The site on this DUF6884 domain-containing protein poses a mixed chemical problem: exposed aliphatic and aromatic side chains lie among acids, amides, histidines and open stretches of backbone. A binder has to cover nonpolar surface while replacing the hydrogen bonds to water that it displaces. The candidate here is a helical minibinder of 81 residues. All structures and binding effects below are computed predictions, not measurements.

Target sequence: MTGTYAHTLVVIPCAAAKLDIAAPAAKLYDSPNFRHMLAAAQAQAIDTERVTGHSAKVMILSAEHGLVELDQVLAPYDTKMGDAGQVTVTELVDQLVALAPQVIEAMLPTAYRRQLAKAVEFIREEGEDADPWIDLMDVYEAAPGIGYQRGVASSLARTAGLLEPVAA

Starting binder: RKSRGIAEQILDGLVLAKKGIPPKPLDRKQRLELFDKLEEVAKEKGIEVDFSDPASILSLSKEEIKIVMEEYFKIKEEILQ

Predicted complex (target, then binder):
């Protein structure tokens, strides 16, 4: 299922607790922590759009399926990131080339982030000229400036406004 | 070649804040041309900046930020014509 293009992806992990029936990915993961994370990611995407003007959307990094849209219907699965059967770097590369984001704002634990980073690095090192050049930003490593990206844009925007009067 | 997605966010955010103009999308070739030209102009003007490093952009003086943003917008508009 192909979603709407976004310049920026906000990426969150799947969860172990799942419904026992097929459901859209946003509903499949059946835990309060996942629901909190999804809400935080949606807020992050809205703020990114507001500050930068670039389109942003949330995607889930599934240990089984890789990057999935929120409305993508998935069957429950048992695969965990780190398992031998986890989504491969090659599969993630194919997904990222198709999605063509310019920035990934990762809200991911280490195992998830590491696998995604391998795919981003592969594209940077081995990709063709048409392939995207993706910046991967770890939102948690930027925690003192969790809006580091946002703080930078807002700070520079305020600086630019100070150089010219704002209409009253 | 280095990634420019965060620099694009910063510079288009500055243009949005100052001019009220939302960014128009670029393809990869256009993006390469834009940042190649911007880097060349920055060098010609004696502005030391690494667009792959957000901290480098943040360290620019107010005068340097104004120059870089105006040149970014000008070059982008020329490419999009």
């Amino acid at each position: 299922m192909t979603g709407t293009y976004a310049h920026t992806l906000v990426v969150i992990p799947c969860a172990a607790a799942k419904l026992d029936i097929a459901a859209p990915a946003a509903k499949l993961y059946d835990s309060p922590n996942f629901r909190h994370m999804l809400a935080a990611a949606q807020a992050q995407a809205i703020d990114t759009e507001r500050v930068t003007g670039h389109s942003a959307k949330v995607m889930i990094l599934s240990a089984e399926h890789g990057l999935v849209e929120l409305d993508q219907v998935l069957a429950p699965y048992d695969t965990k990131m780190g398992d031998a059967g986890q989504v491969t770097v090659t599969e993630l590369v194919d997904q990222l080339v198709a999605l063509a984001p310019q920035v990934i704002e990762a809200m991911l634990p280490t195992a998830y982030r590491r696998q995604l980073a391998k795919a981003v690095e592969f594209i940077r090192e081995e990709g063709e000229d048409a392939d995207p050049w993706i910046d991967l930003m770890d939102v948690y490593e930027a925690a003192p400036g969790i809006g580091y990206q946002r703080g930078v844009a807002s700070s520079l925007a305020r600086t630019a406004g100070l150089l010219e009067p704002v209409a009253a | 070649r280095k990634s420019r997605g965060i620099a694009e966010q910063i510079l288009d955010g500055l243009v949005l804040a100052k001019k009220g103009i939302p960014p128009k999308p670029l393809d990869r070739k256009q993006r390469l041309e834009l940042f190649d030209k911007l880097e060349e102009v920055a060098k010609e003007k004696g502005i030391e900046v690494d667009f792959s490093d957000p901290a480098s952009i943040l360290s620019l003086s107010k005068e340097e930020i104004k120059i870089v943003m105006e040149e970014y917008f000008k070059i982008k508009e020329e490419i999009l014509q």

Each mutant is built from, and compared with, the template, meaning the best design so far. Mutations are always in the binder.

## Mutant 1: position 8

Carrying E to T at position 8, the binder is predicted to bind worse than the template. In the binder's first helix, E8 hydrogen-bonds to target H7 and rests against target H54. Threonine may be too short to do the same, though the mutant cannot be placed reliably enough to check. E8 stays.

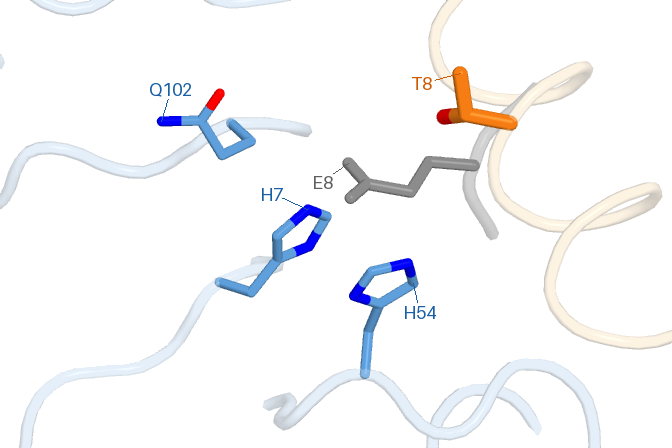
E to T at position 8 beside target H7, H54 and Q102, with the old side chain gray, the new one orange and target residues blue. Each close-up shows one of several predicted models, with close polar atoms joined by dashes; some don't hold up in repeat predictions, and the text doesn't count them.

## Mutant 2: positions 4, 10 and 12

With R to N at position 4, I to E at position 10 and D to S at position 12, the binder's hold is expected to loosen sharply. In the template, R4 grazes target D135, I10 covers target V152 and L156, and D12 hydrogen-bonds to target H54. The mutant has no dependable bound model and is dropped. A carboxylate facing nonpolar residues is a plausible cost, but the three effects cannot be separated.

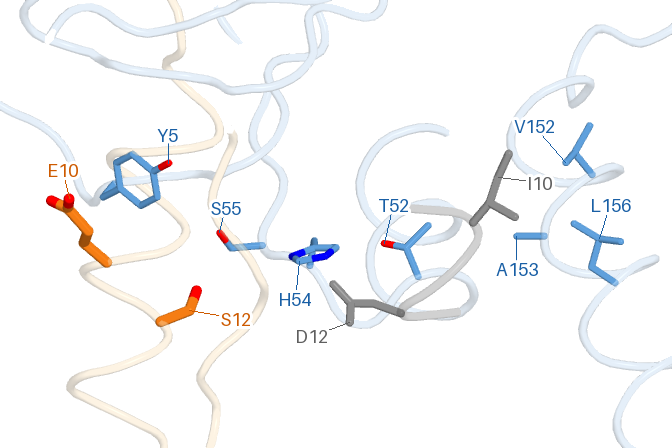
I to E at position 10 and D to S at position 12, overlaid on the template's pose, with target Y5, T52, H54, S55, V152, A153 and L156.

## Mutant 3: position 31

The mutant with R to H at position 31 is modelled as a much weaker binder than the template. R31, in the binder's second helix, lies against target Q102 and hydrogen-bonds to it. Histidine probably lacks the reach, although its placement is uncertain. R31 stays.

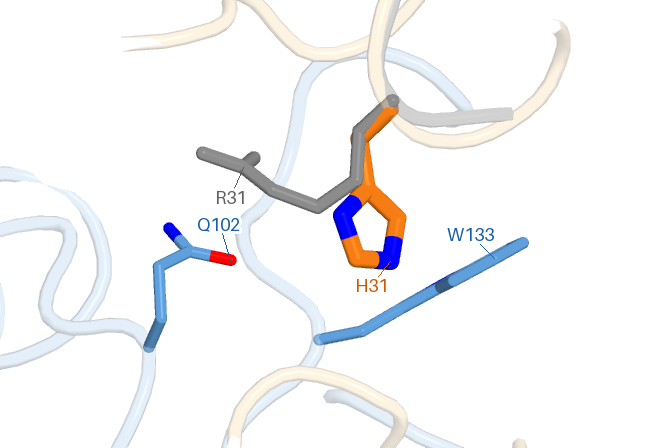
R to H at position 31, overlaid on the template's pose, with target Q102 and W133.

## Mutant 4: position 54

Judged against the template, P to R at position 54 gives a far firmer predicted hold. Proline, in the binder's third helix, sits against target Y148, whereas arginine just brushes target M137 and A142. A long, flexible hydrogen-bond donor may suit the nearby target loop, but such light contacts do not explain so large a gain. This mutant becomes the template.

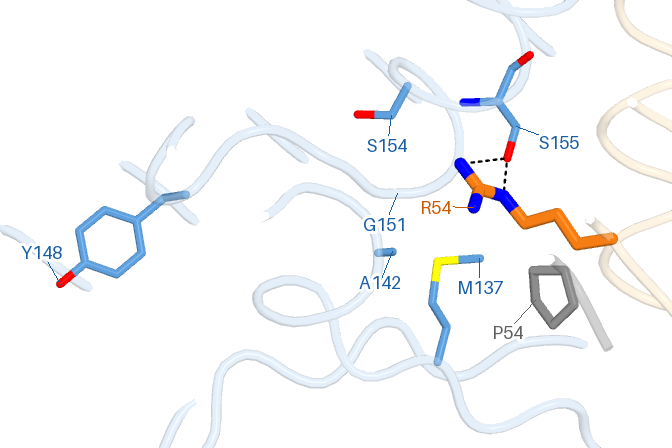
P to R at position 54, with target M137, A142 and Y148.

## Mutant 5: position 18

Computed affinity following K to F at position 18 turns out much lower. Lysine, in the binder's first helix, has no stable partner. Phenylalanine meets target A160, but binder S3 loses contact with target W133, and binder R28 loses target A130 and its bond to the target D129 backbone. These losses may outweigh the new packing, and the template is unchanged.

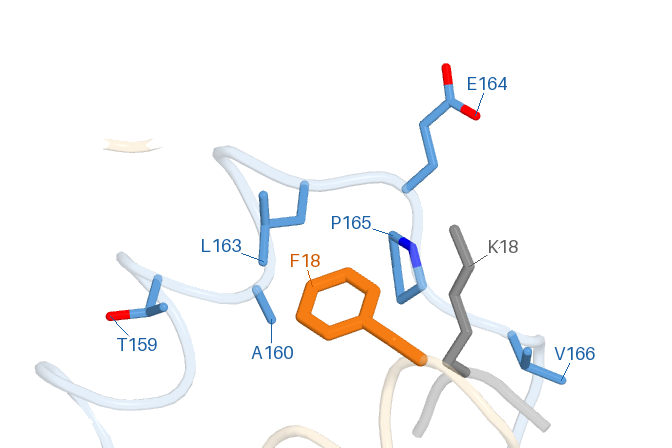
K to F at position 18, with target T159, A160 and L163.

## Mutant 6: position 65

The mutant with I to F at position 65 is predicted to underperform the template. Neither side chain, in the binder's fourth helix, touches the target consistently, so the contacts offer no explanation. The template stands.

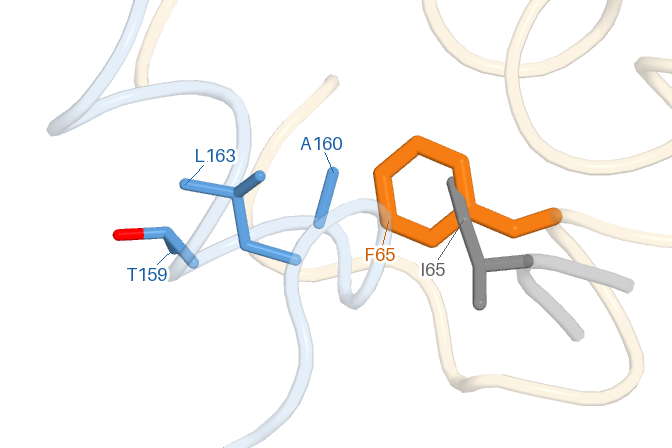
I to F at position 65, with target T159, A160 and L163.

## Mutant 7: position 28

Carrying R to K at position 28, the binder is predicted to bind far worse. From the binder's second helix, arginine hydrogen-bonds to the backbone of target D129 and D131, while lysine only leans on target W133. Since the charge is conserved, the guanidinium group's several donors are probably what this loop needs. R28 stays.

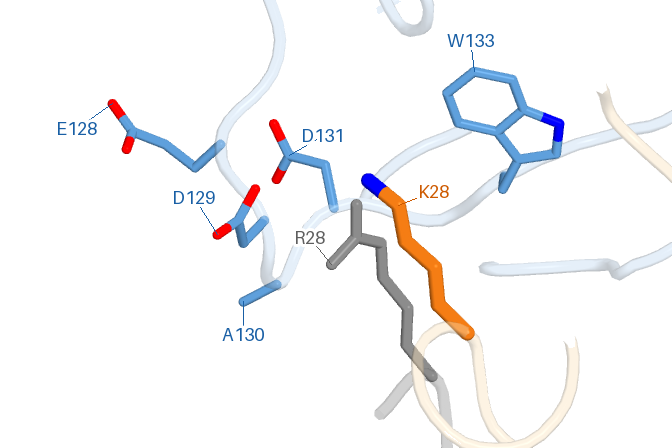
R to K at position 28, with target D129, A130, D131 and W133.

## Mutant 8: position 4

With R to Y at position 4, the binder's hold is expected to tighten. Either residue, in the binder's opening loop, only grazes target D135, but neighbouring binder S3 gains a hydrogen bond to target R124. The benefit may therefore be indirect, through the way the loop sits. Y4 joins the template.

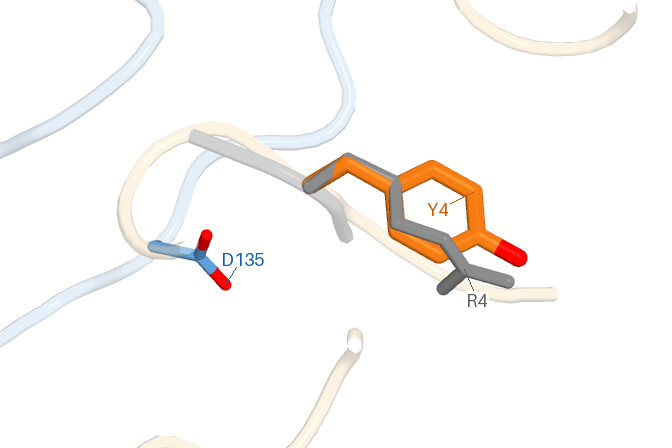
R to Y at position 4, with target D135.

## Mutant 9: position 3

The mutant with S to M at position 3 is modelled as the weaker binder. In the same loop, serine hydrogen-bonds to target R124 and D135. Methionine lies against target R124, W133 and I134 but makes neither bond, and the extra packing apparently fails to compensate. S3 stays.

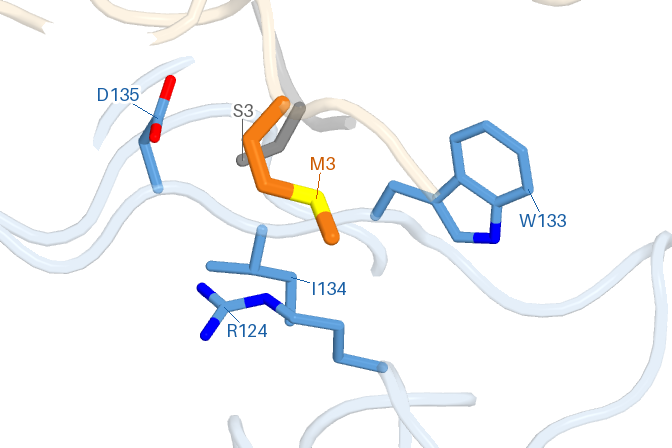
S to M at position 3, with target R124, W133, I134 and D135.

## Mutant 10: position 12

Judged against the template, D to T at position 12 gives a far looser predicted hold. Aspartate both touches and hydrogen-bonds to target H54. Threonine lacks the carboxylate, and its branching is less favorable in a helix. Either could matter, but no reliable bound structure emerges to distinguish them. D12 stays.

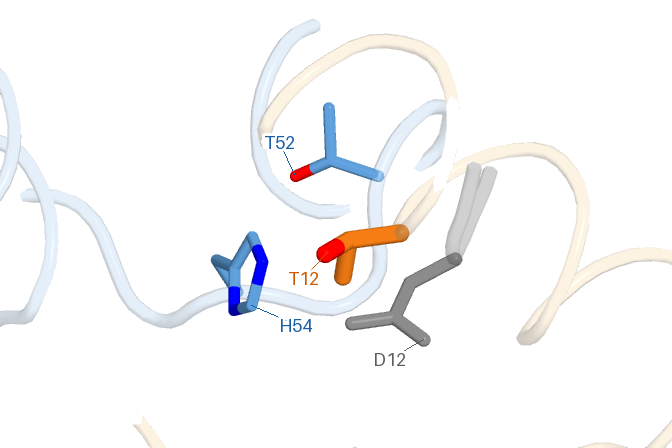
D to T at position 12, with target T52 and H54.

## Mutant 11: position 10

Computed affinity following I to T at position 10 turns out much lower. Isoleucine reaches from the binder's first helix to target L156, while threonine finds no lasting partner. Binder S3 also loses its bond to target R124, and binder Q9 trades target V103 for H54. This patch seems to need nonpolar bulk, and I10 stays.

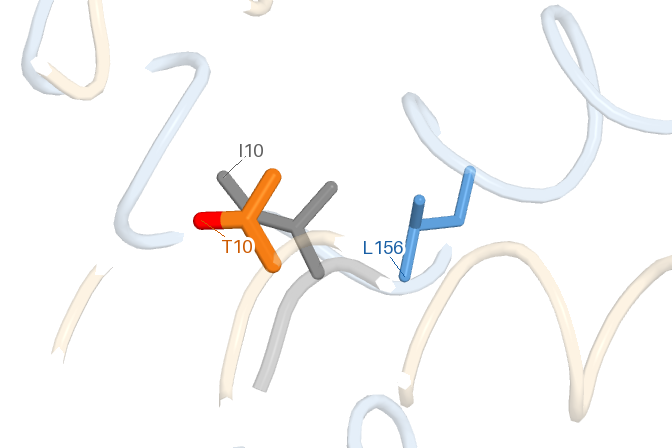
I to T at position 10, with target L156.

## Mutant 12: positions 18, 37 and 65

Together, K to F at position 18, K to R at position 37 and I to F at position 65 are predicted to outperform the template. Where binder K18 skims target L162, F18 covers target L156, A157 and L162. Binder position 65 exchanges target A160 for V152 and L156, while position 37, in the second helix, has no regular contact before or after. Binder Q9 also gains a hydrogen bond to target Q149.

Each phenylalanine fares worse alone on an earlier template. The rings may cooperate around target L156, but binder R37 or the Y4 background could also contribute. All three mutations enter the template.

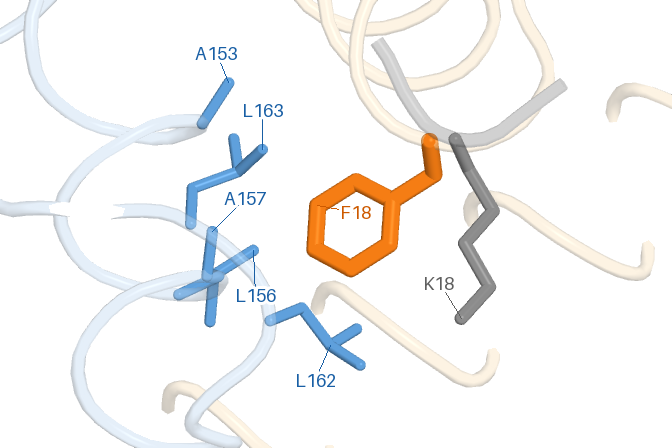
K to F at position 18, with target A153, L156, A157, L162 and L163.

## Mutant 13: positions 9, 32 and 54

Carrying Q to H at position 9, L to Y at position 32 and R to S at position 54, the binder is predicted to bind far worse. Binder Q9, in the first helix, hydrogen-bonds to target T8, E105 and Q149, and histidine keeps only the T8 bond. Binder R54 by now bonds to target Q149 and the backbone of target P144 and G145, whereas serine merely brushes Q149. Either residue at position 32 rests on target W133. Lost hydrogen bonds are the likely cost, though no single mutation can be blamed. None is kept.

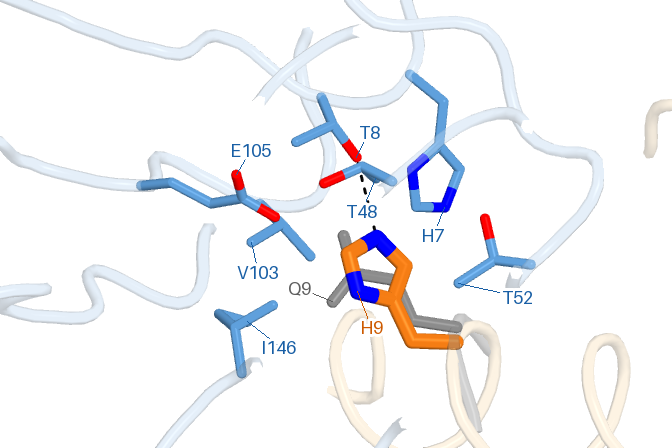
Q to H at position 9, with target T8, T52, V103 and E105.

## Mutant 14: positions 5, 9 and 13

With G to A at position 5, Q to F at position 9 and G to F at position 13, the hold is expected to loosen greatly. Along the binder's first helix, the G5 backbone bonds to target D135, Q9 makes its polar network, and G13 lies close to target V51, T52 and A153. Added bulk may crowd this face, and phenylalanine cannot replace glutamine's bonds. Without a trustworthy bound model the cause remains open, and the template stands.

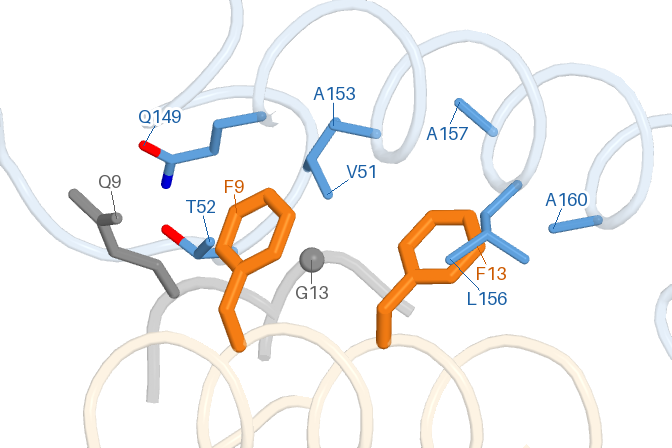
Q to F at position 9 and G to F at position 13, with target V51, T52, Q149 and A153.

## Mutant 15: position 54

The mutant with R to L at position 54 is modelled as the weaker binder. Leucine only grazes target Q149, giving up arginine's contact with target M137 and its bonds to target P144, G145 and Q149. Binder Q9 loses its bond to that glutamine too. This suggests that the target loop prefers a long donor, and R54 stays.

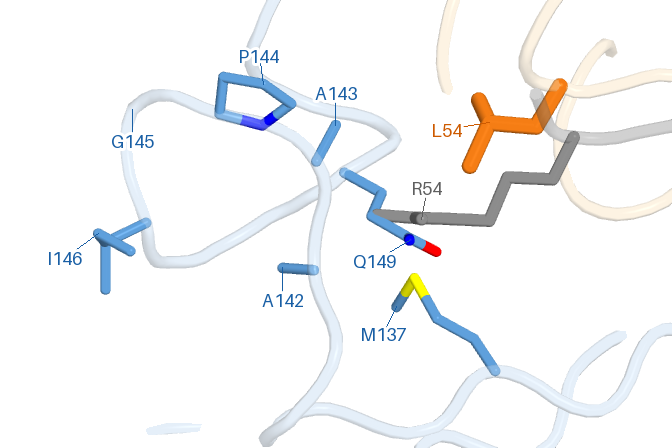
R to L at position 54, with target M137, P144, G145 and Q149.

## Mutant 16: position 16

Judged against the template, L to Y at position 16 gives a looser predicted hold. Leucine, in the binder's first helix, skims target R50 through G53. Tyrosine settles on target G53, but binder I6 loses target V103, and binder R54 and L58 lose contacts with target P144. The larger ring may nudge the binder out of position. L16 stays.

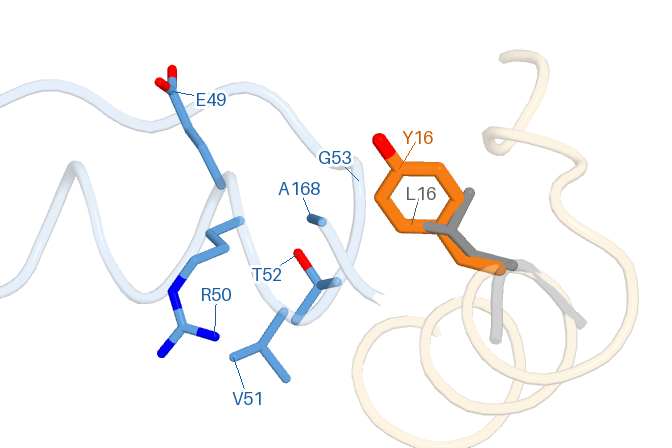
L to Y at position 16, with target R50, V51, T52 and G53.

## Mutant 17: positions 6, 8 and 65

Computed affinity following I to V at position 6, E to D at position 8 and F to W at position 65 turns out much lower. Binder V6 keeps the backbone bond to target D135 but trades target V103 for M137, and binder D8 still bonds to target H7. Binder W65 only brushes target L156 and L162, where phenylalanine covers target V152 and L156. Poorer nonpolar fit is plausible, though no mutation is isolated. None is kept.

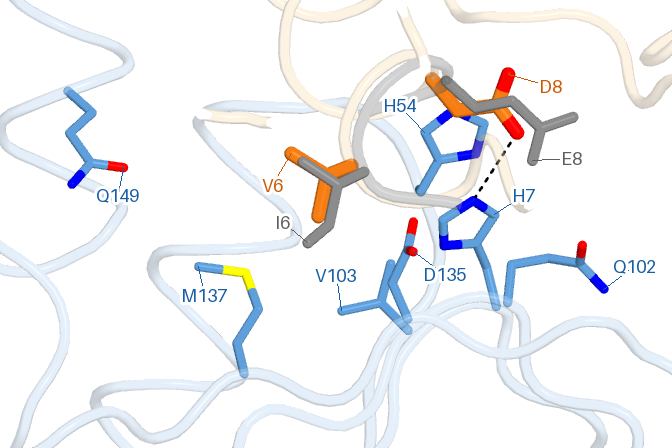
I to V at position 6 and E to D at position 8, with target H7, H54, V103, D135 and M137.

## Mutant 18: position 31

The mutant with R to G at position 31 is predicted to underperform the template by a wide margin. Glycine loses both the bond and the packing with target Q102 and scarcely reaches target W133. It may also destabilize the helix, but the similar result with histidine points to arginine's reach. R31 stays.

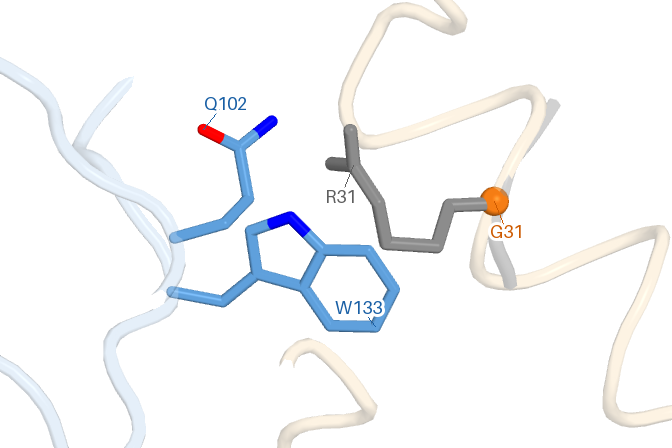
R to G at position 31, with target Q102 and W133.

## What the target wants

The best design overall is mutant 12, predicted to bind far better than the start, with a confidently modelled interface. It differs from the start by Y4, F18, R37, R54 and F65.

Final binder: RKSYGIAEQILDGLVLAFKGIPPKPLDRKQRLELFDRLEEVAKEKGIEVDFSDRASILSLSKEEFKIVMEEYFKIKEEILQ

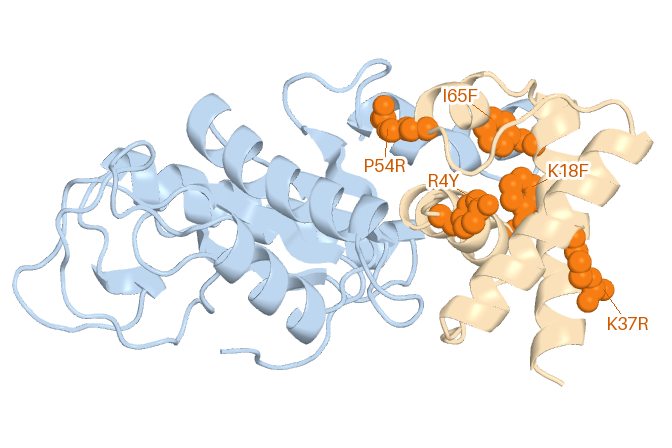
The final complex, with the target pale blue, the binder pale orange and side chains that differ from the start as orange spheres.

The predictions favor arginine at three binder positions: 28 for the target backbone around D129, 31 for target Q102, and 54 for target P144, G145 and Q149. They also favor specific polar partners: serine at 3 for target R124 and D135, glutamate at 8 for target H7, and aspartate at 12 for target H54. Glutamine at 9, isoleucine at 6 and glycines at 5 and 13 look worth preserving, though that evidence comes only from combined mutations.

For the target helix running from Q149 to A157, the models favor nonpolar bulk: isoleucine at binder position 10, and phenylalanines at 18 and 65, supported only as a set with R37. Tyrosine at 4 appears to help indirectly. The predictions argue against shortening the polar side chains that anchor the interface, exchanging their hydrogen bonds for packing, or adding a lone aromatic ring at binder position 16, 18 or 65.